An arginine on an exposed helix marked the binding site, offering a positive charge, hydrogen-bond donors and a long stem for packing. The target was an HTH MerR-type domain-containing protein from Actinomycetes, and the binder was a nanobody, numbered sequentially along its chain. Nothing was measured in the laboratory: all structures were computed, and each effect was judged from the predicted interface.

Target sequence: MPATLEFDTDVKVKRSIRRRSMKIGELAARTGVSPRLIRYYEQQGLLVADRAANGYRAYTEQHVERVDRVAGLVQAGIPTRLVKVLLDAEDAAERKDPTCPREVAAQLAEELVGVQARIDCLTRSRDTIRDFLMATQHEILLRDTPAPPTPLPR

Starting nanobody: QVQLQESGGGLVQAGGSLRLSCAASGGTSSIELMAWFRQAPGKAREFAAGIEVEDGDTDYEDSVKGRFTISRDNAKNTMYLQMNSLKPEDTAVYYCAAVGPPAGAPDPGYGHETYWGKGTQVTVSS

Backbone model:
Amino acid sequence: MPATLEFDTDVKVKRSIRRRSMKIGELAARTGVSPRLIRYYEQQGLLVADRAANGYRAYTEQHVERVDRVAGLVQAGIPTRLVKVLLDAEDAAERKDPTCPREVAAQLAEELVGVQARIDCLTRSRDTIRDFLMATQHEILLRDTPAPPTPLPR
Amino acid sequence: QVQLQESGGGLVQAGGSLRLSCAASGGTSSIELMAWFRQAPGKAREFAAGIEVEDGDTDYEDSVKGRFTISRDNAKNTMYLQMNSLKPEDTAVYYCAAVGPPAGAPDPGYGHETYWGKGTQVTVSS
């Protein structure tokens, strides 16, 4: 059961700005990311905790979204350094007047080449699997095949 | 694979107490957090309490703070939720949750999973 989207299906229409604070345990349980990993993401600059009046770390719904985004990129195999670059680019793109210094733009262009190379590799891997299944006469196992009209061995 | 079994739910009068248990088995060495969530009828599942396995740090949702106490017996891989001063608003299905990487996952940065129990009903009558 995904932990994030199922909790607050009607949150987007609330006029009140919900600013509930939570501690790391709730954040971890809601995102499926352990406290150890959340602290690691923070150490890597991927996440910045707020500070409560008593000085302890506090997290908000924005942090839930952030941790979900970080975890998704990491699960897709994106190295932590690139995750930070991507998140910084996304944050900058959401500003009213986004700007991008030449040096940052050059770094992003180089990272894009790497992302494209990874896409190409995964595509070739998918094609290799598909070709092997077809060559060994197991094409009925291909996921984009419509539901069969008759039962198949499996 | 991690399996979670809740117990201890039931019917209790307002002001009463219940103690929930969640026994974890199967690949439990990778669990880093255990937690209780609850789902009242017609509402989203919400966090109630959590405990970090390694250092025992606890966290509580505001509405249960001071009334509920989470604890864990490390030797038994069992988490408990002591619920005191129960209110009709506490009526819900209570789910045990555990968070950790899949067995054999590389560290750090590998994806994590939340494992869920089947839930135990708590009903608080006025």

In the starting model that arginine, target R36, formed a salt bridge with binder E32. The binder's CDR2 and framework lay against the target's K23–R30 stretch, and CDR3 covered G32–L37. Each round was compared with the parent sequence, the best design up to that point.

## Round 1: positions 33, 59 and 108

The predicted affinity conferred by L33→W, D59→N and P108→G trailed that of the parent sequence. Binder L33, in CDR1, had rested on target A28, A29 and P35, while D59, in CDR2, lay against target K23 and P108, in CDR3, grazed target L37. The variant could not be placed reliably. Tryptophan may have been too large for the surface under position 33, although any of the replacements could have contributed.

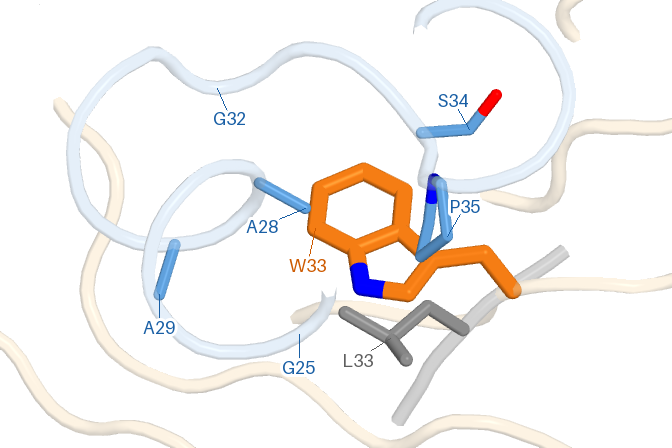
L33→W near target A28, A29 and P35, with the old side chain gray, the new one orange and target residues blue. Each close-up shows one of several predicted models, with close polar atoms joined by dashes; the description keeps to bonds found in a majority of the models.

## Round 2: positions 33 and 109

The predicted binding outlook for L33→I with G109→D was negative. No dependable binding mode emerged. Isoleucine kept leucine's size but branched closer to the backbone, while aspartate put a charge where binder G109, in CDR3, had skimmed the largely nonpolar target residues L37, Y41 and V74. Either could have disturbed the fit.

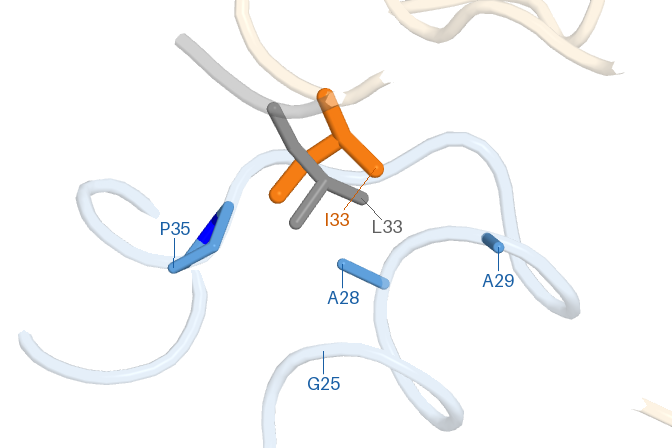
L33→I near target G25, A28, A29 and P35.

## Round 3: positions 101 and 109

In the modelled complex, P101→L with G109→N was an affinity-enhancing change. Binder N109 hydrogen-bonded to target R36 and packed against L37 and Y40, giving it a firmer role than the glycine. The binder's P108 and H112 also gained backbone hydrogen bonds to target R36 and Q75, respectively. Position 101, in CDR3, made no lasting contact before or after, so the contacts pointed to asparagine, though leucine may have reshaped the loop. Both replacements entered the parent sequence.

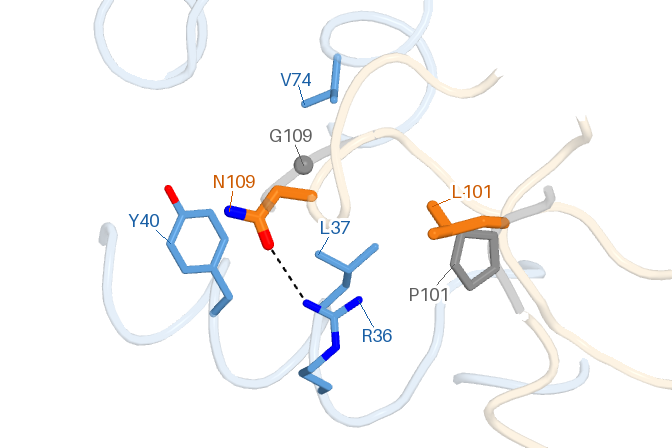
G109→N and P101→L with target R36, L37, Y40 and V74.

## Round 4: positions 35 and 59

The model suggested that A35→M with D59→V severely hindered recognition of the target. Binder D59 had hydrogen-bonded to the backbone of target G25 and E26, which a valine side chain cannot do. Methionine added bulk in CDR1, where A35 had only brushed target A29. The complex became too uncertain to distinguish these explanations.

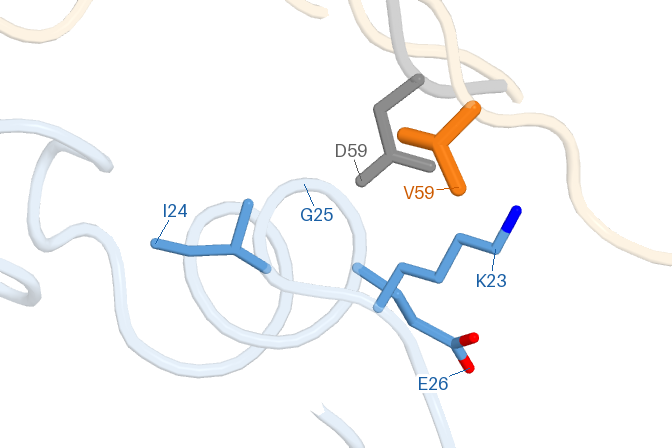
D59→V beside target K23, I24, G25 and E26.

## Round 5: positions 108, 110 and 111

With P108→G, Y110→F and G111→L in CDR3, predicted binding was weaker than for the parent sequence. Binder L111 packed against target A71 and Q75, but position 108 lost its backbone hydrogen bond to target R36. F110, lacking the tyrosine hydroxyl, kept neither the hydrogen bond to the target's Q75 backbone nor the packing there. The new contacts apparently did not offset these losses and the added flexibility of glycine.

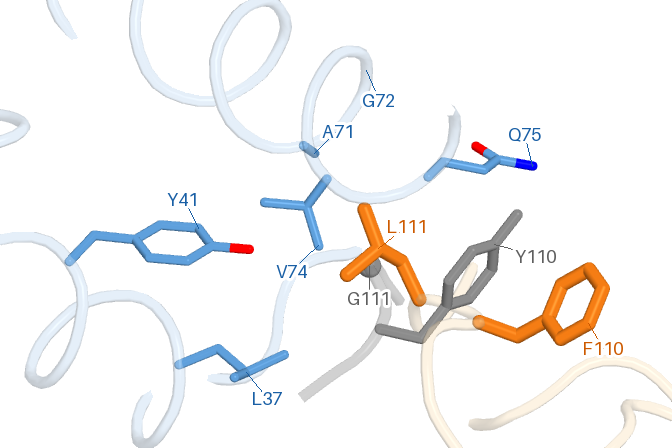
G111→L and Y110→F near target A71, V74 and Q75, with the old binder laid onto the new pose.

## Round 6: positions 59, 99 and 112

In the variant carrying D59→L, V99→F and H112→W, the binder's predicted hold was much weaker. In CDR3, V99 had lain on the target's G32–S34 loop and H112 on target S34 and L37. No credible arrangement was found for the variant. Larger aromatic rings probably crowded this close approach, and leucine also removed the hydrogen-bonding side chain at binder position 59.

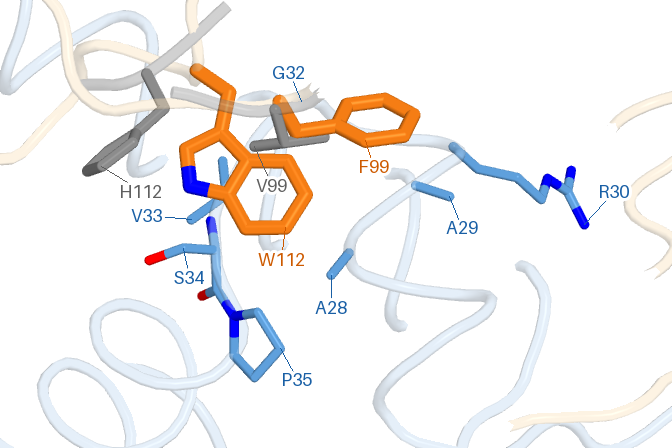
H112→W and V99→F near target G32, V33 and S34, with the variant laid onto the earlier design's pose.

## Round 7: positions 33 and 108

The computed affinity conferred by L33→R and P108→Y fell far below that of the parent sequence. The binder no longer settled into a clear position. Arginine brought a long, charged side chain to the nonpolar patch of target A28, A29 and P35, a plausible mismatch. Tyrosine meanwhile removed a proline that may have held the binder's backbone toward target R36.

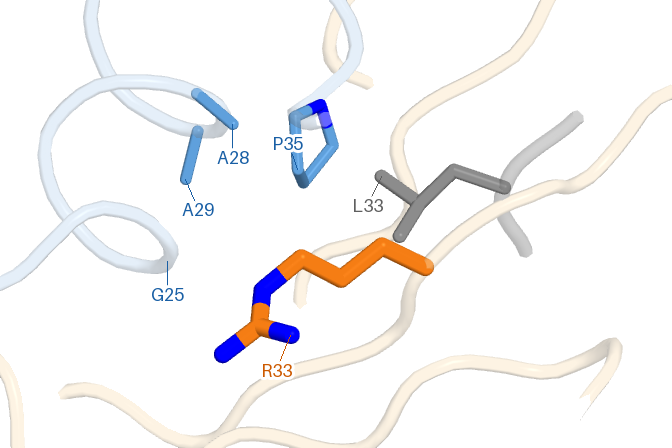
L33→R near target G25, A28, A29 and P35.

## Round 8: positions 33, 105 and 112

For L33→V, A105→P and H112→S, the predicted binding outlook was positive. The binder shifted, and its V33 sat on target G25 and P35, releasing A28 and A29. Binder S112 packed against target V33 and S34 and hydrogen-bonded to the S34 backbone, while binder E32 gained packing on target P35 and R36 and a hydrogen bond to the R36 backbone.

Smaller side chains may have allowed closer seating. P105 had no steady target contact but could have stiffened CDR3. All three replacements were carried forward, their separate contributions unresolved.

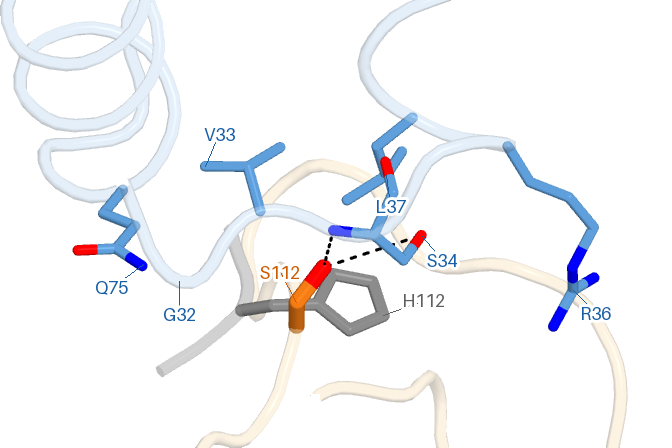
H112→S with target G32, V33, S34, R36, L37 and Q75.

## Round 9: positions 106 and 112

For the complex, P106→A with S112→D was predicted to be a strongly affinity-reducing change. Binder D112 kept the backbone hydrogen bond to target S34 and added a further hydrogen bond to S34 and a salt bridge with R36. Binder position 106 lost its slight contact with target R36, and binder L101 left target S34. These contacts did not readily explain so large a decline, although stripping water from a carboxylate can cost more than its new bonds return.

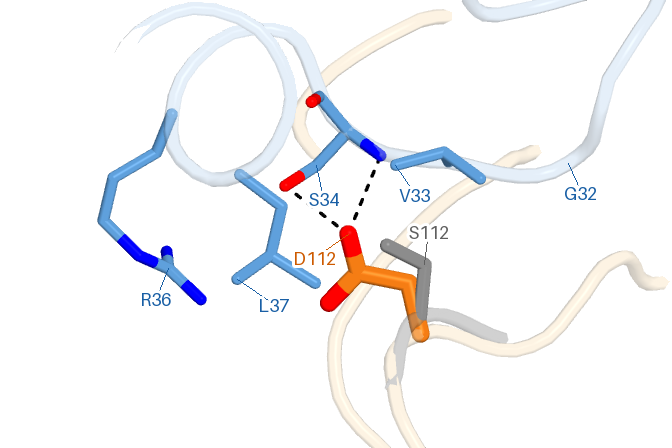
S112→D beside target V33, S34, R36 and L37.

## Round 10: positions 33 and 111

Modelling indicated that V33→F with G111→I greatly impaired recognition. The variant had no well-defined placement. Phenylalanine enlarged the binder side chain facing target G25 and P35, and isoleucine replaced a glycine lying close to target L37 and Q75. Crowding at either site was plausible.

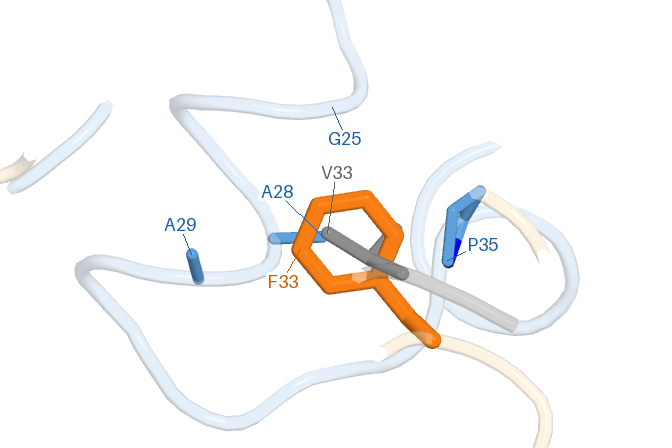
V33→F near target G25, A28, A29 and P35.

## Round 11: positions 58 and 59

With T58→R and D59→L in CDR2, binding was expected to be weaker than for the parent sequence. Binder L59 packed on target K23 and G25 and removed a negative charge near target E26. However, both replaced residues lost their hydrogen bonds to target K23, and R58 made no stable contact. Polar anchoring to this lysine appeared to matter more than relieving the repulsion.

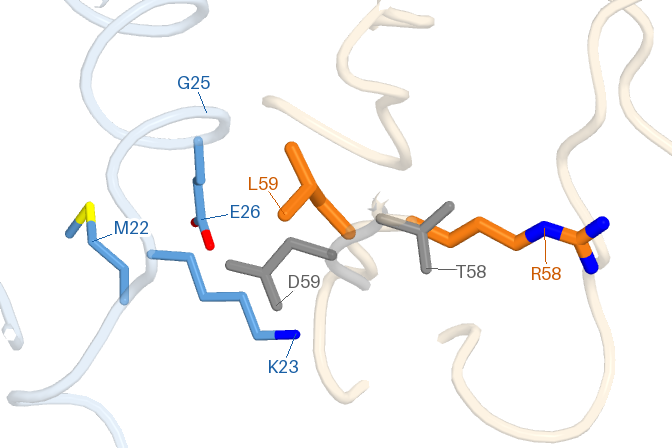
D59→L and T58→R beside target M22, K23, G25 and E26.

## Round 12: positions 109 and 114

In the N109→G, T114→L variant, the predicted hold on the target was essentially unchanged. By this stage binder N109 only grazed target V74, as did the glycine, suggesting that its earlier role had lapsed. In CDR3, L114 packed more fully on target G32 than threonine had, while binder E52 lost contact with target G25. The parent sequence was retained.

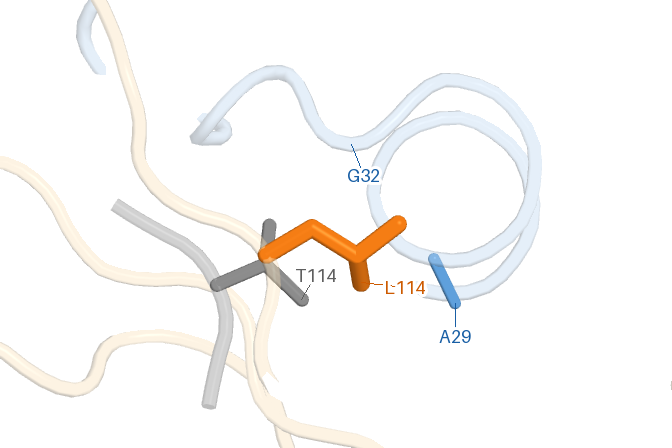
T114→L near target A29 and G32.

## Round 13: positions 100 and 112

The affinity predicted for G100→D with S112→I lagged far behind that of the parent sequence. Binder G100, in CDR3, and S112 had both bordered target S34, and the variant yielded no trustworthy complex. An added charge and a bulkier, branched side chain may have left too little room for the target loop.

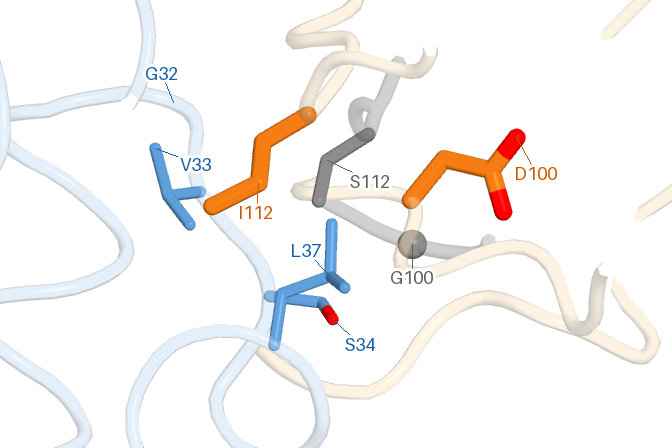
S112→I and G100→D near target G32, V33, S34 and L37, with the variant laid onto the earlier design's pose.

## Round 14: positions 106 and 112

The modelled binding outlook for P106→V with S112→A was favorable. Binder V106 packed against target R36, L37 and Y40, where proline had only skimmed R36. A112 gave up the hydrogen bond to target S34 but packed on G32 and formed a backbone hydrogen bond to Q75. Binder E113 also paired with target G32, backbone to backbone. Better nonpolar coverage and close backbone contact probably both helped, and the pair joined the parent sequence.

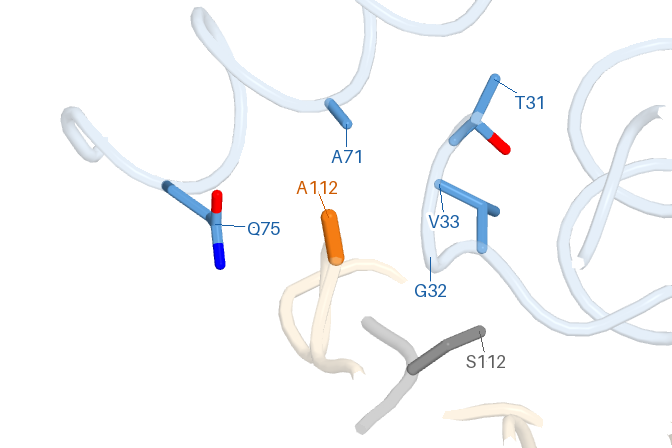
S112→A near target G32, V33 and Q75, with the old binder laid onto the new pose.

## Round 15: positions 106 and 108

In the computed complex, V106→G with P108→D reduced affinity sharply. Binder G106 lost the packing on target R36, L37 and Y40, and D108 only brushed target V74, whereas proline had rested on Y40. Framework residue F47 of the binder also left target A29 and R30. Removing the nonpolar contacts in CDR3 seemed to unsettle the wider interface.

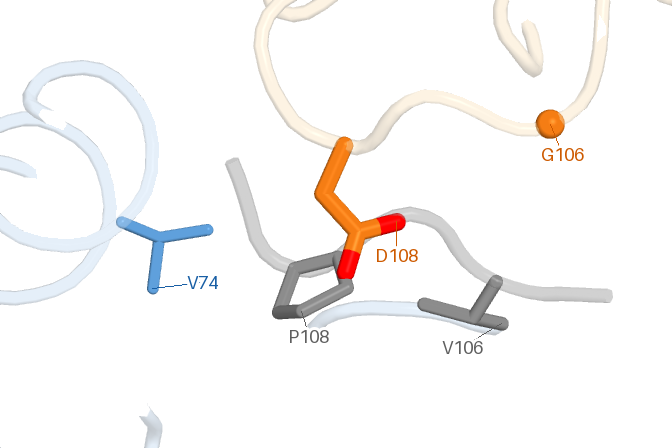
V106→G and P108→D near target V74, with the old binder laid onto the new pose.

## Round 16: positions 33 and 108

The model suggested that V33→L with P108→F strongly hindered recognition. Binder L33 regained target A28 and A29, and F108 lay on target G77 instead of Y40. The binder moved, pulling its F47 off target A29 and R30 and its E32 off target P35. Despite a new salt bridge between binder E52 and target R39, the larger side chains appeared to impose a poorer fit.

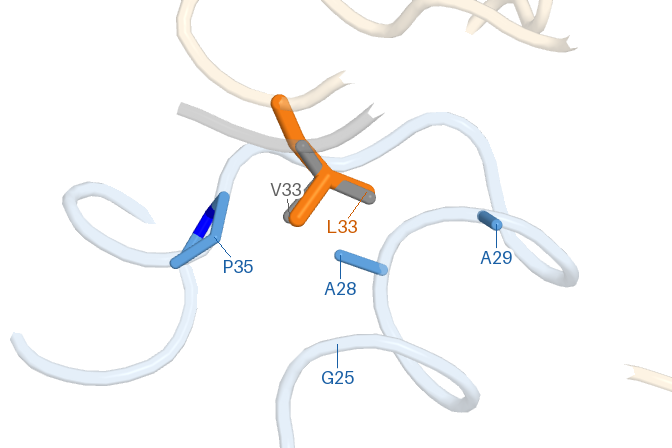
V33→L beside target G25, A28, A29 and P35.

## The resulting design and the target's preferences

The best design came from round 14 and differed from the start by L33→V, P101→L, A105→P, P106→V, G109→N and H112→A. It was predicted to bind far better than the starting nanobody, with moderate confidence in the interface.

Final sequence: QVQLQESGGGLVQAGGSLRLSCAASGGTSSIEVMAWFRQAPGKAREFAAGIEVEDGDTDYEDSVKGRFTISRDNAKNTMYLQMNSLKPEDTAVYYCAAVGLPAGPVDPNYGAETYWGKGTQVTVSS

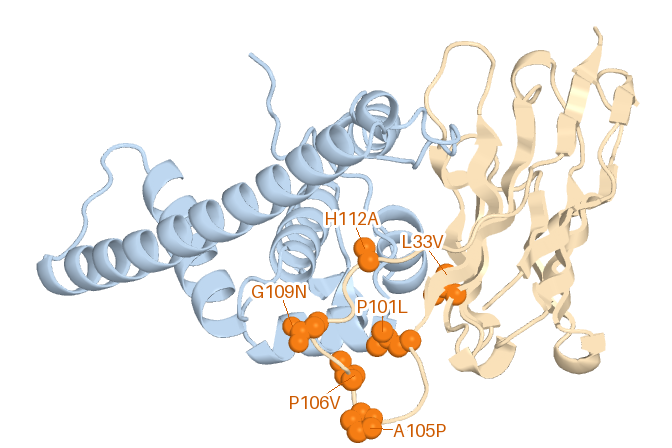
The whole final complex, with the target pale blue, the binder pale orange and side chains that differ from the start shown as orange spheres.

The predictions favored a binder that surrounded target R36, with acidic E32 forming a salt bridge and the backbones of P102 and G104 providing hydrogen bonds. Nonpolar binder residues L101, V106 and P108 together covered the helix at target R36, L37 and Y40. On the other side, binder F37 and F47 supplied aromatic packing on target A29 and R30, while D57, T58 and D59 gave polar anchoring to target K23.

Compact side chains were favored where the chains came closest: valine at binder position 33 against target G25 and P35, and valine at 99 and alanine at 112 against the target's G32–S34 loop. The predictions argued against bulk or charge at binder positions 33 and 112, and against replacing D59 or P108. Every round combined replacements, so these preferences remained inferences, but added salt bridges did not rescue variants that lost close packing.